The target was the Thoeris anti-defense Tad2 family protein from Lactobacillus.

Target sequence: MDKDMGINQAAKKAFQKDCYIQRKSKKDSDIVFYPTNSPSHIEIWSMKKEKMIMPNWNPKLDDLVATDWQLIKKESDPIKRVLSKIIN

Starting nanobody, numbered sequentially along the chain: QVQLAETGGGLVQPGGARTLSCAASESVSSFAFMGWYRQAPGKPRELVAEIERFGGADYGDSLKGRFTISRDNAANTVNLQMNNLAPEDTALYYCNAELLIQYELIEYWGQGTQVTVSS

Folding the sequences together gives this model.
């Protein structure tokens, strides 16, 4: 269902689901993007630290035209982390 | 190449205080995170304090209140104020900094400065 997702679809879904977005080609990176409709625009986050690195991501053309975007869930609850692994 | 240099270590009496400073070859305001870690012999390295460019500060367990991290843009240092020092605070203290480059956090470490609390 989500094999080829462009940034527009990914950002919309992530905003609705309170998720991050990341390129599949960058799946091993600690860096994720958090879409907002606020003055922070799209934020750059560290997944390991669960902290914002900076607001106002300035994407490159490659990011804008990419079709390998995926949603990344926030990991904040040890119990939810275990359940997520079991369900998926 | 980012370089970090720690100063302020040395011998301190129990109950004493000490300020560590970390000078950086880049503006300290440009790092996403800067902080202090420590390592006693035979123990793992542990977080002491970390300051965020766009946020607040975090402290290692039971260190908040005794230790305070701050950024001094005029001196281009990140400082650690340590109060009420005890022998268990004896360790090699390292400055750490993380810089966001091309969607990657690049980590840098100083060589460390020894703080020794004697009785």
């Amino acid at each position: 269902m989500d094999k080829d997702m462009g940034i527009n679809q990914a950002a919309k879904k992530a905003f609705q689901k309170d998720c991050y977005i990341q390129r599949k080609s960058k799946k091993d990176s600690d860096i994720v993007f958090y879409p907002t409709n606020s003055p922070s625009h799209i934020e750059i986050w560290s997944m390991k630290k669960e902290k914002m690195i900076m607001p106002n991501w300035n994407p490159k053309l490659d990011d804008l035209v990419a079709t390998d975007w995926q949603l990344i869930k926030k990991e904040s609850d040890p119990i939810k982390r275990v359940l997520s692994k079991i369900i998926n | 190449q980012v370089q970090l240099a720690e100063t302020g270590g040395g011998l301190v009496q129990p109950g004493g205080a000490r300020t560590l400073s970390c000078a950086a070859s880049e503006s300290v305001s440009s790092f996403a995170f800067m902080g202090w870690y420590r390592q006693a012999p035979g123990k793992p390295r542990e977080l002491v304090a970390e300051i965020e460019r766009f946020g607040g500060a975090d402290y290692g367990d039971s260190l908040k209140g005794r230790f305070t991290i701050s950024r001094d843009n005029a001196a281009n240092t990140v400082n650690l104020q340590m109060n009420n020092l005890a022998p268990e605070d004896t360790a090699l203290y390292y400055c750490n900094a993380e810089l966001l480059i091309q969607y990657e956090l690049i980590e840098y470490w100083g060589q460390g400065t020894q703080v020794t609390v004697s009785s």

All structures and binding effects described here were computed, and none was measured.

## Round 1: F33→Y

With F33→Y in CDR1, the binder was predicted to underperform its parent, the starting design. Binder F33 had rested against target K49, K51 and I53, whereas the tyrosine variant gave no reliable pose. The added hydroxyl may have been hard to accommodate among isoleucine and the hydrocarbon stems of the lysines.

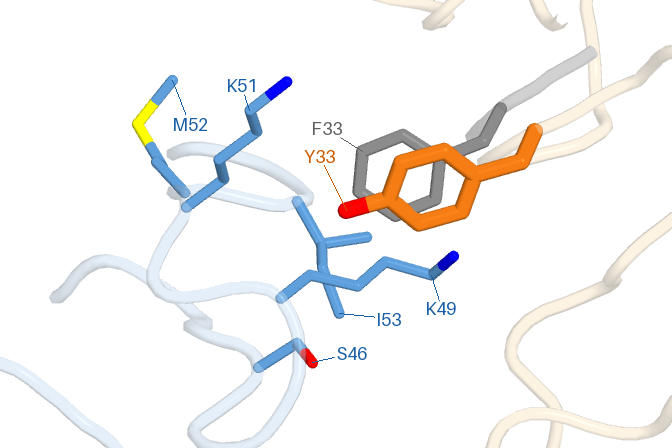
F33→Y near target K49, K51 and I53, with the old side chain gray, the new one orange and target residues blue. Only one of the repeated predictions is pictured each time, with dashes for its possible hydrogen bonds; the discussion ignores those that don't recur across predictions.

## Round 2: L105→F

L105→F in CDR3 was expected to impair engagement severely. The leucine had nestled against target I31 and I53. With phenylalanine, the binder could not be placed with confidence, perhaps because the rigid ring was too bulky.

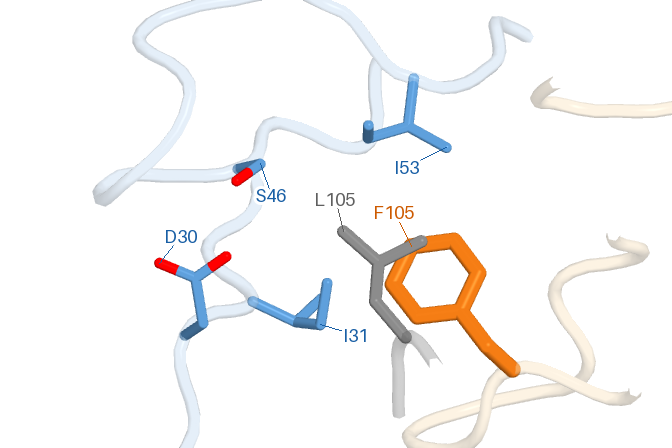
L105→F near target I31 and I53.

## Round 3: Y103→R

Relative to the parent, Y103→R in CDR3 weakened the predicted association. The tyrosine had lain against target F33 and W57, while arginine formed a salt bridge with target D63 instead. That charge pair apparently did not repay the lost aromatic packing.

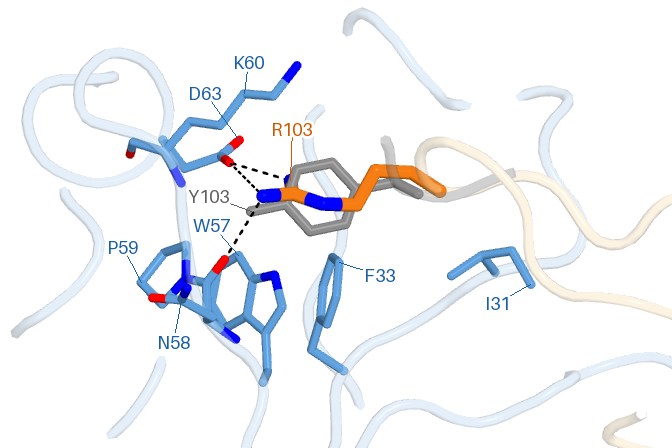
Y103→R near target F33, W57 and D63.

## Round 4: L100→I

After L100→I in CDR3, the binder was predicted to bind far worse. The leucine had covered a hydrophobic patch of target I31, I44, I53 and M54, but its isomer yielded no dependable pose. Isoleucine branches closer to the backbone, which may have kept it from filling the patch.

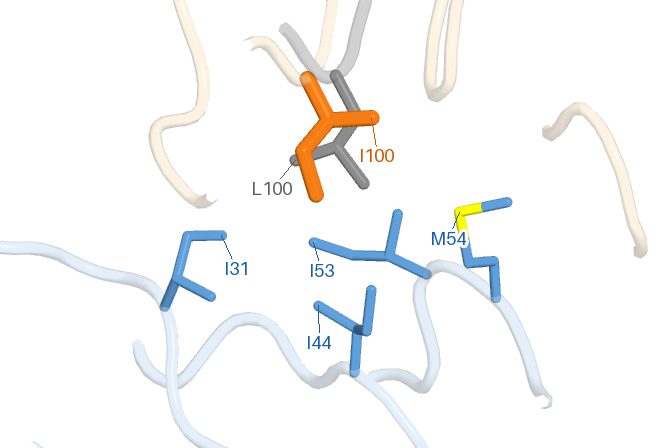
L100→I near target I31, I44, I53 and M54.

## Round 5: E50→V

Versus the parent, E50→V in CDR2 bound about equally well in the prediction. The glutamate had formed salt bridges with target K49 and K51, and valine made no lasting contact. Binder E52, D58 and E98 also paired with these lysines in the parent, which may have made E50 dispensable. The mutation was not kept.

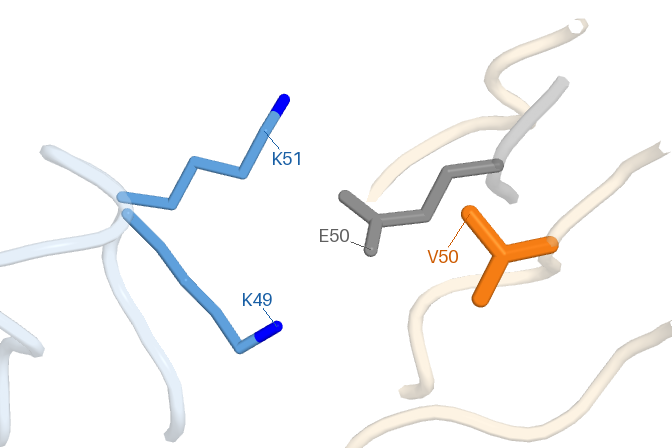
E50→V near target K49 and K51.

## Round 6: L105→I

A binder carrying L105→I was expected to fall short of the parent. Isoleucine retained leucine's contact with target I31 but lost I53. As size and hydrophobicity were unchanged, shape was the likely cause.

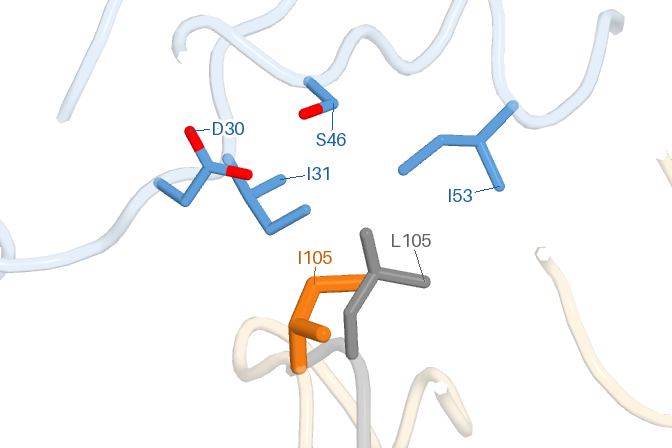
L105→I near target I31 and I53.

## Round 7: D58→W

D58→W in CDR2 impaired the modelled engagement. The aspartate had made a salt bridge with target K51, which the tryptophan only grazed. A large neutral ring seemed a poor replacement for a complementary charge.

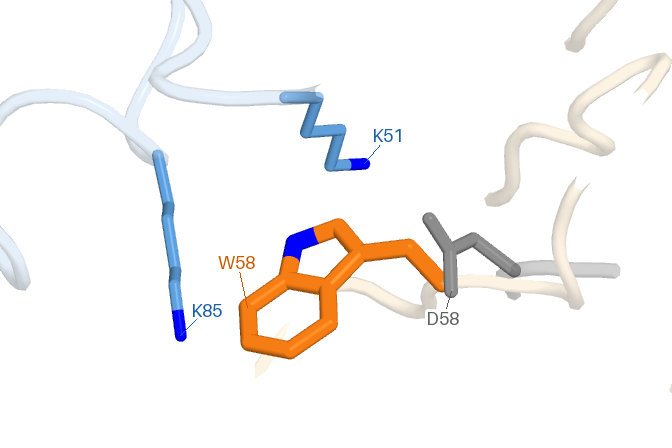
D58→W near target K51 and K85.

## Round 8: L100→F

L100→F strengthened the predicted association, and this variant became the parent. Like leucine, phenylalanine contacted target I31, I44, I53 and M54, but its broader face probably filled the patch more completely. Elsewhere, binder Y37 gained packing against target I87, binder D58 against target K51, and binder E98 against target K49.

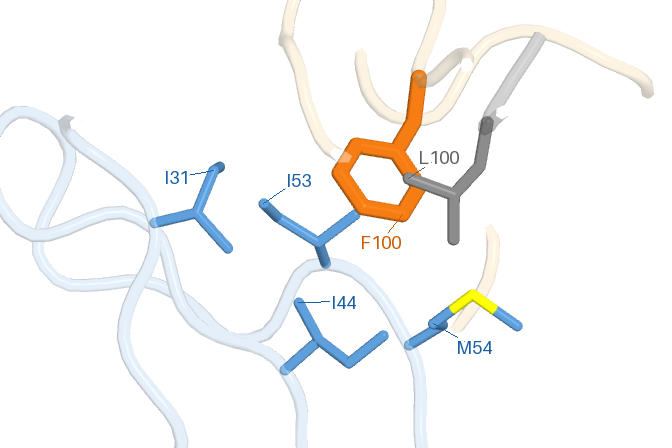
L100→F near target I31, I44, I53 and M54.

## Round 9: E98→K

Once E98→K was made in CDR3, predicted binding was far worse. Lysine still touched target K49, but glutamate's salt bridge was gone, and like charges probably repelled. Binder F33, E50 and D58 also lost interactions with target K51. New contacts from binder Y103 to target K26, S29 and D63 did not compensate.

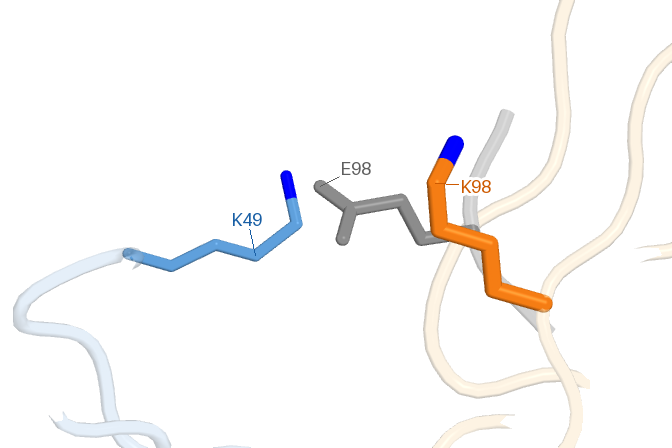
E98→K near target K49.

## Round 10: F33→R

Compared with the parent, F33→R was computed to bind far worse. Arginine replaced the ring's packing against target K49, K51 and I53 with a positive charge close to K49. The pose shifted, bringing binder A32 and R53 against target M54 and breaking the salt bridges of binder E50. Repulsion and lost packing plausibly both contributed.

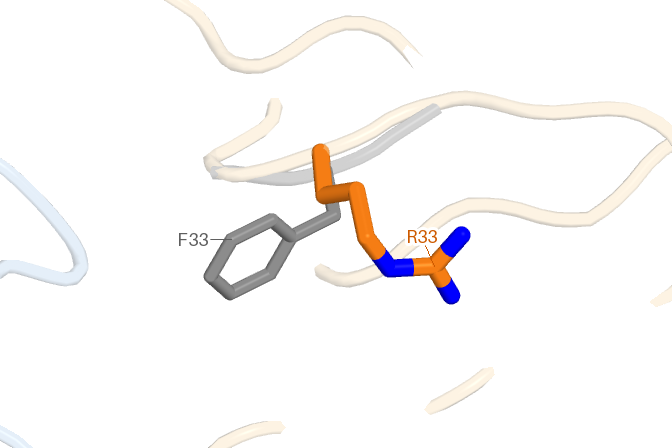
F33→R with the old binder laid onto the new pose, where no target residue is near enough to be drawn.

## Round 11: F33→L

With F33→L, the binder was predicted to trail the parent by a wide margin. Leucine kept the contact with target K49 but lost K51 and I53, and binder E50 no longer paired with K49. Together with the tyrosine and arginine results, this suggested that the site needed a flat, wholly nonpolar ring.

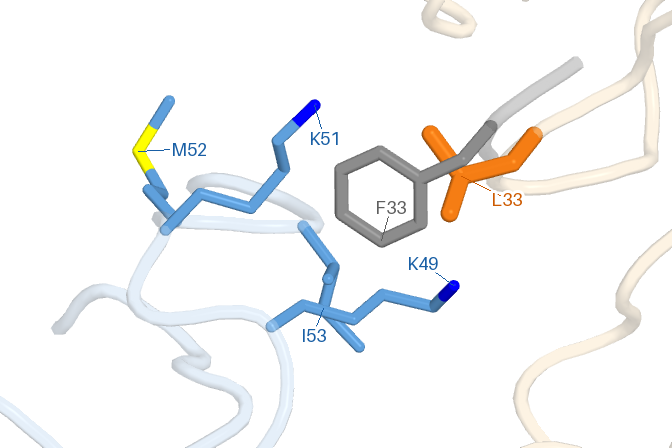
F33→L near target K49, K51 and I53.

## Round 12: D58→A

D58→A was expected to impair engagement. Aspartate had both leaned on target K51 and paired with its charge, whereas alanine scarcely reached it. Binder Y37 also lost target I87. Since small and large neutral replacements both fared worse, the negative charge was probably what mattered.

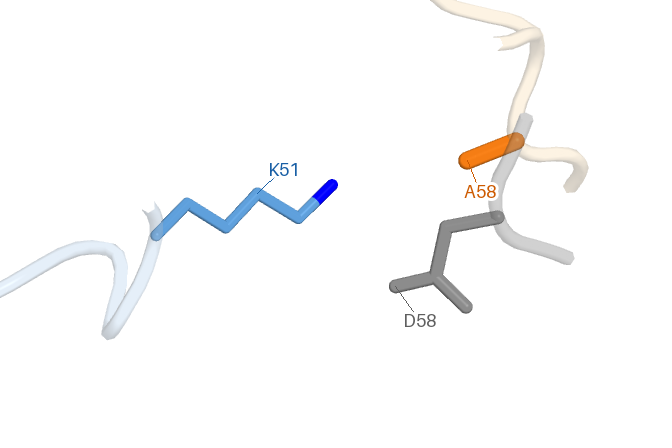
D58→A near target K51.

## Round 13: Y103→L

Relative to the parent, Y103→L strengthened the computed association, and it was carried forward alongside F100. The tyrosine had contacted target F33 and W57, with hydrogen bonds to W57 and the backbone of N58. Leucine kept only the contact with target F33.

The gains lay in the framework: binder R45 met target I87, and binder L47 settled against target K85, making a backbone-to-backbone hydrogen bond. The local contacts did not explain the improvement, though releasing tyrosine's hydrogen bonds may have let the binder seat differently.

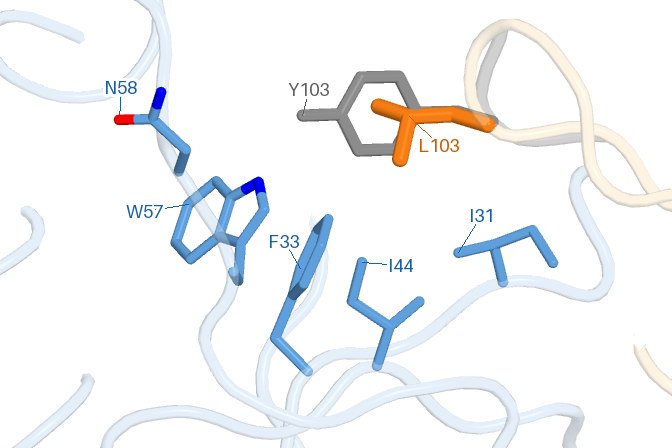
Y103→L near target F33, W57 and N58.

## Round 14: L103→F

With L103→F, the binder was predicted to bind about equally well, so leucine stayed. Phenylalanine held target F33 and regained W57 without evident benefit. Leucine and phenylalanine were thus comparable, while tyrosine and arginine had fared less well, suggesting a preference for a purely hydrophobic side chain.

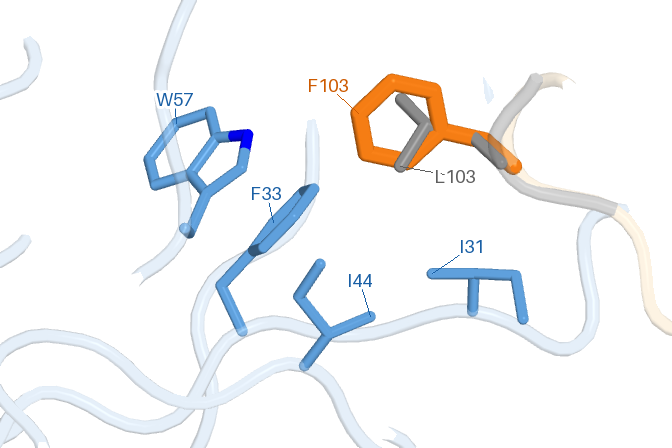
L103→F near target F33 and W57.

## Round 15: F54→M

Versus the parent, F54→M in CDR2 bound worse in the prediction. The ring had rested on target M54 and P55, but methionine found no stable contact, perhaps because it was flexible and lacked a flat face. Packing against target K85 and I87 also diminished, and binder D58 lost a salt bridge to K85.

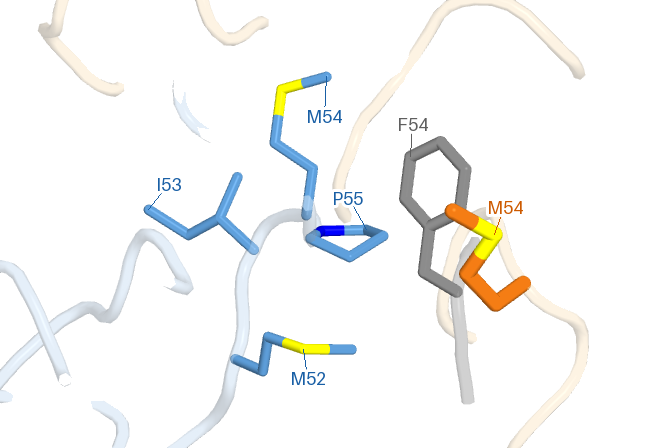
F54→M near target M54 and P55.

## Round 16: F100→G

A binder bearing F100→G was expected to underperform the parent greatly. Glycine removed the side chain that covered target I31, I44, I53 and M54, and no credible pose emerged. The loss of a hydrophobic anchor was the likely cause, possibly compounded by a more flexible loop.

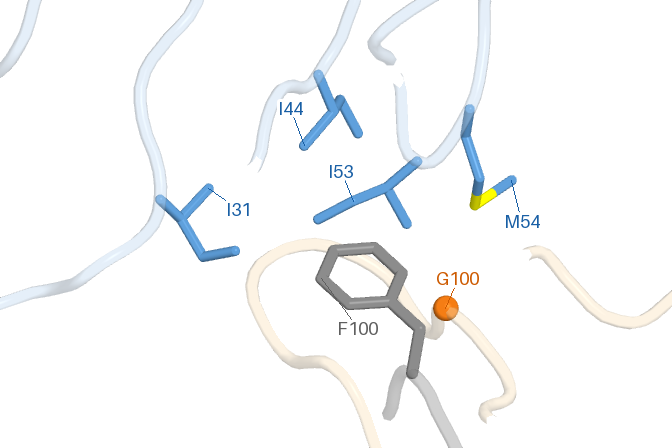
F100→G near target I31, I44, I53 and M54.

## Round 17: L105→S

L105→S sharply impaired predicted engagement. In this parent, leucine lay against target I53, whereas the serine variant had no convincing placement. Small, polar serine presumably could not cover that nonpolar surface. With phenylalanine and isoleucine also disfavored, the site appeared to select for leucine's size and shape.

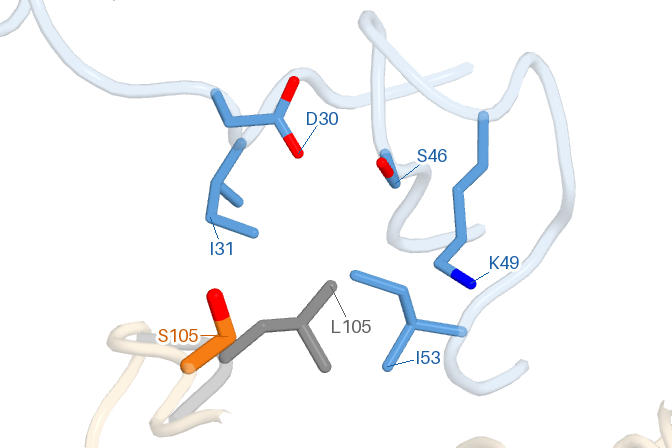
L105→S near target I31 and I53.

## Round 18: F54→Y

F54→Y left the modelled association essentially unaltered and was not kept. Tyrosine preserved the contacts with target M54 and P55. In contrast to binder position 33, this site tolerated a hydroxyl, and comparison with methionine suggested that the ring was the important feature.

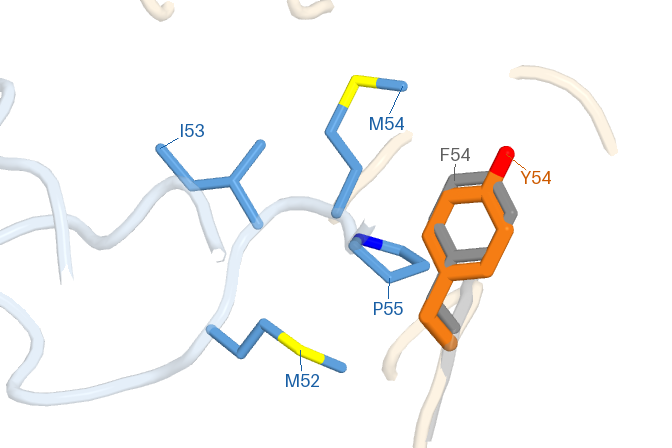
F54→Y near target M54 and P55.

## The final design

The best design carried L100→F + Y103→L. It was predicted to bind far better than the starting nanobody, although confidence in its interface was only moderate.

Final sequence: QVQLAETGGGLVQPGGARTLSCAASESVSSFAFMGWYRQAPGKPRELVAEIERFGGADYGDSLKGRFTISRDNAANTVNLQMNNLAPEDTALYYCNAELFIQLELIEYWGQGTQVTVSS

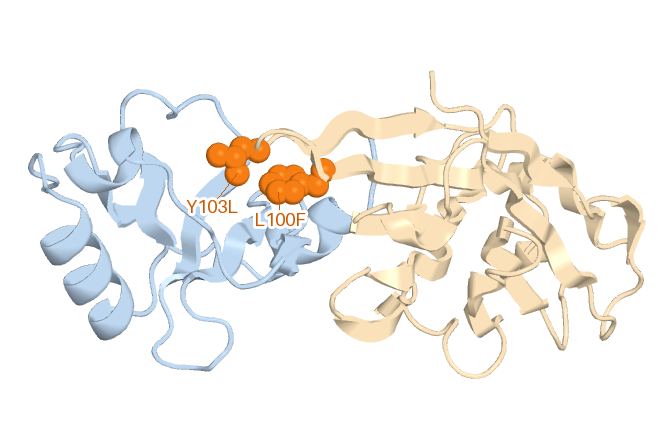
The final complex, with the target pale blue, the binder pale orange and side chains that differ from the start as orange spheres.

## What the predictions favored

At the hydrophobic patch of target I31, I44, I53 and M54, the predictions favored phenylalanine at binder position 100, with leucine at 105 against target I53. Binder position 103, facing target F33, did best with leucine or phenylalanine. Binder position 54 needed an aromatic ring over target M54 and P55, and position 33 did best with phenylalanine across target K49, K51 and I53.

The target's lysines favored acidic partners, notably binder E98 for K49 and binder D58 for K51 and K85. Binder E50 was replaceable when tested. Binder E52 paired with target K51, and framework residues Y37, P44, R45, L47, D61 and W109 engaged target K85 to I87, but none of these was mutated.

The changes to avoid, according to the predictions, were positive charge near target K49, loss of the acid at binder position 58, polar groups at binder positions 33 and 103, and small side chains or isoleucine at binder positions 100 and 105. Extra bulk helped at 100 but hurt at 105, so each hydrophobic site called for its own shape.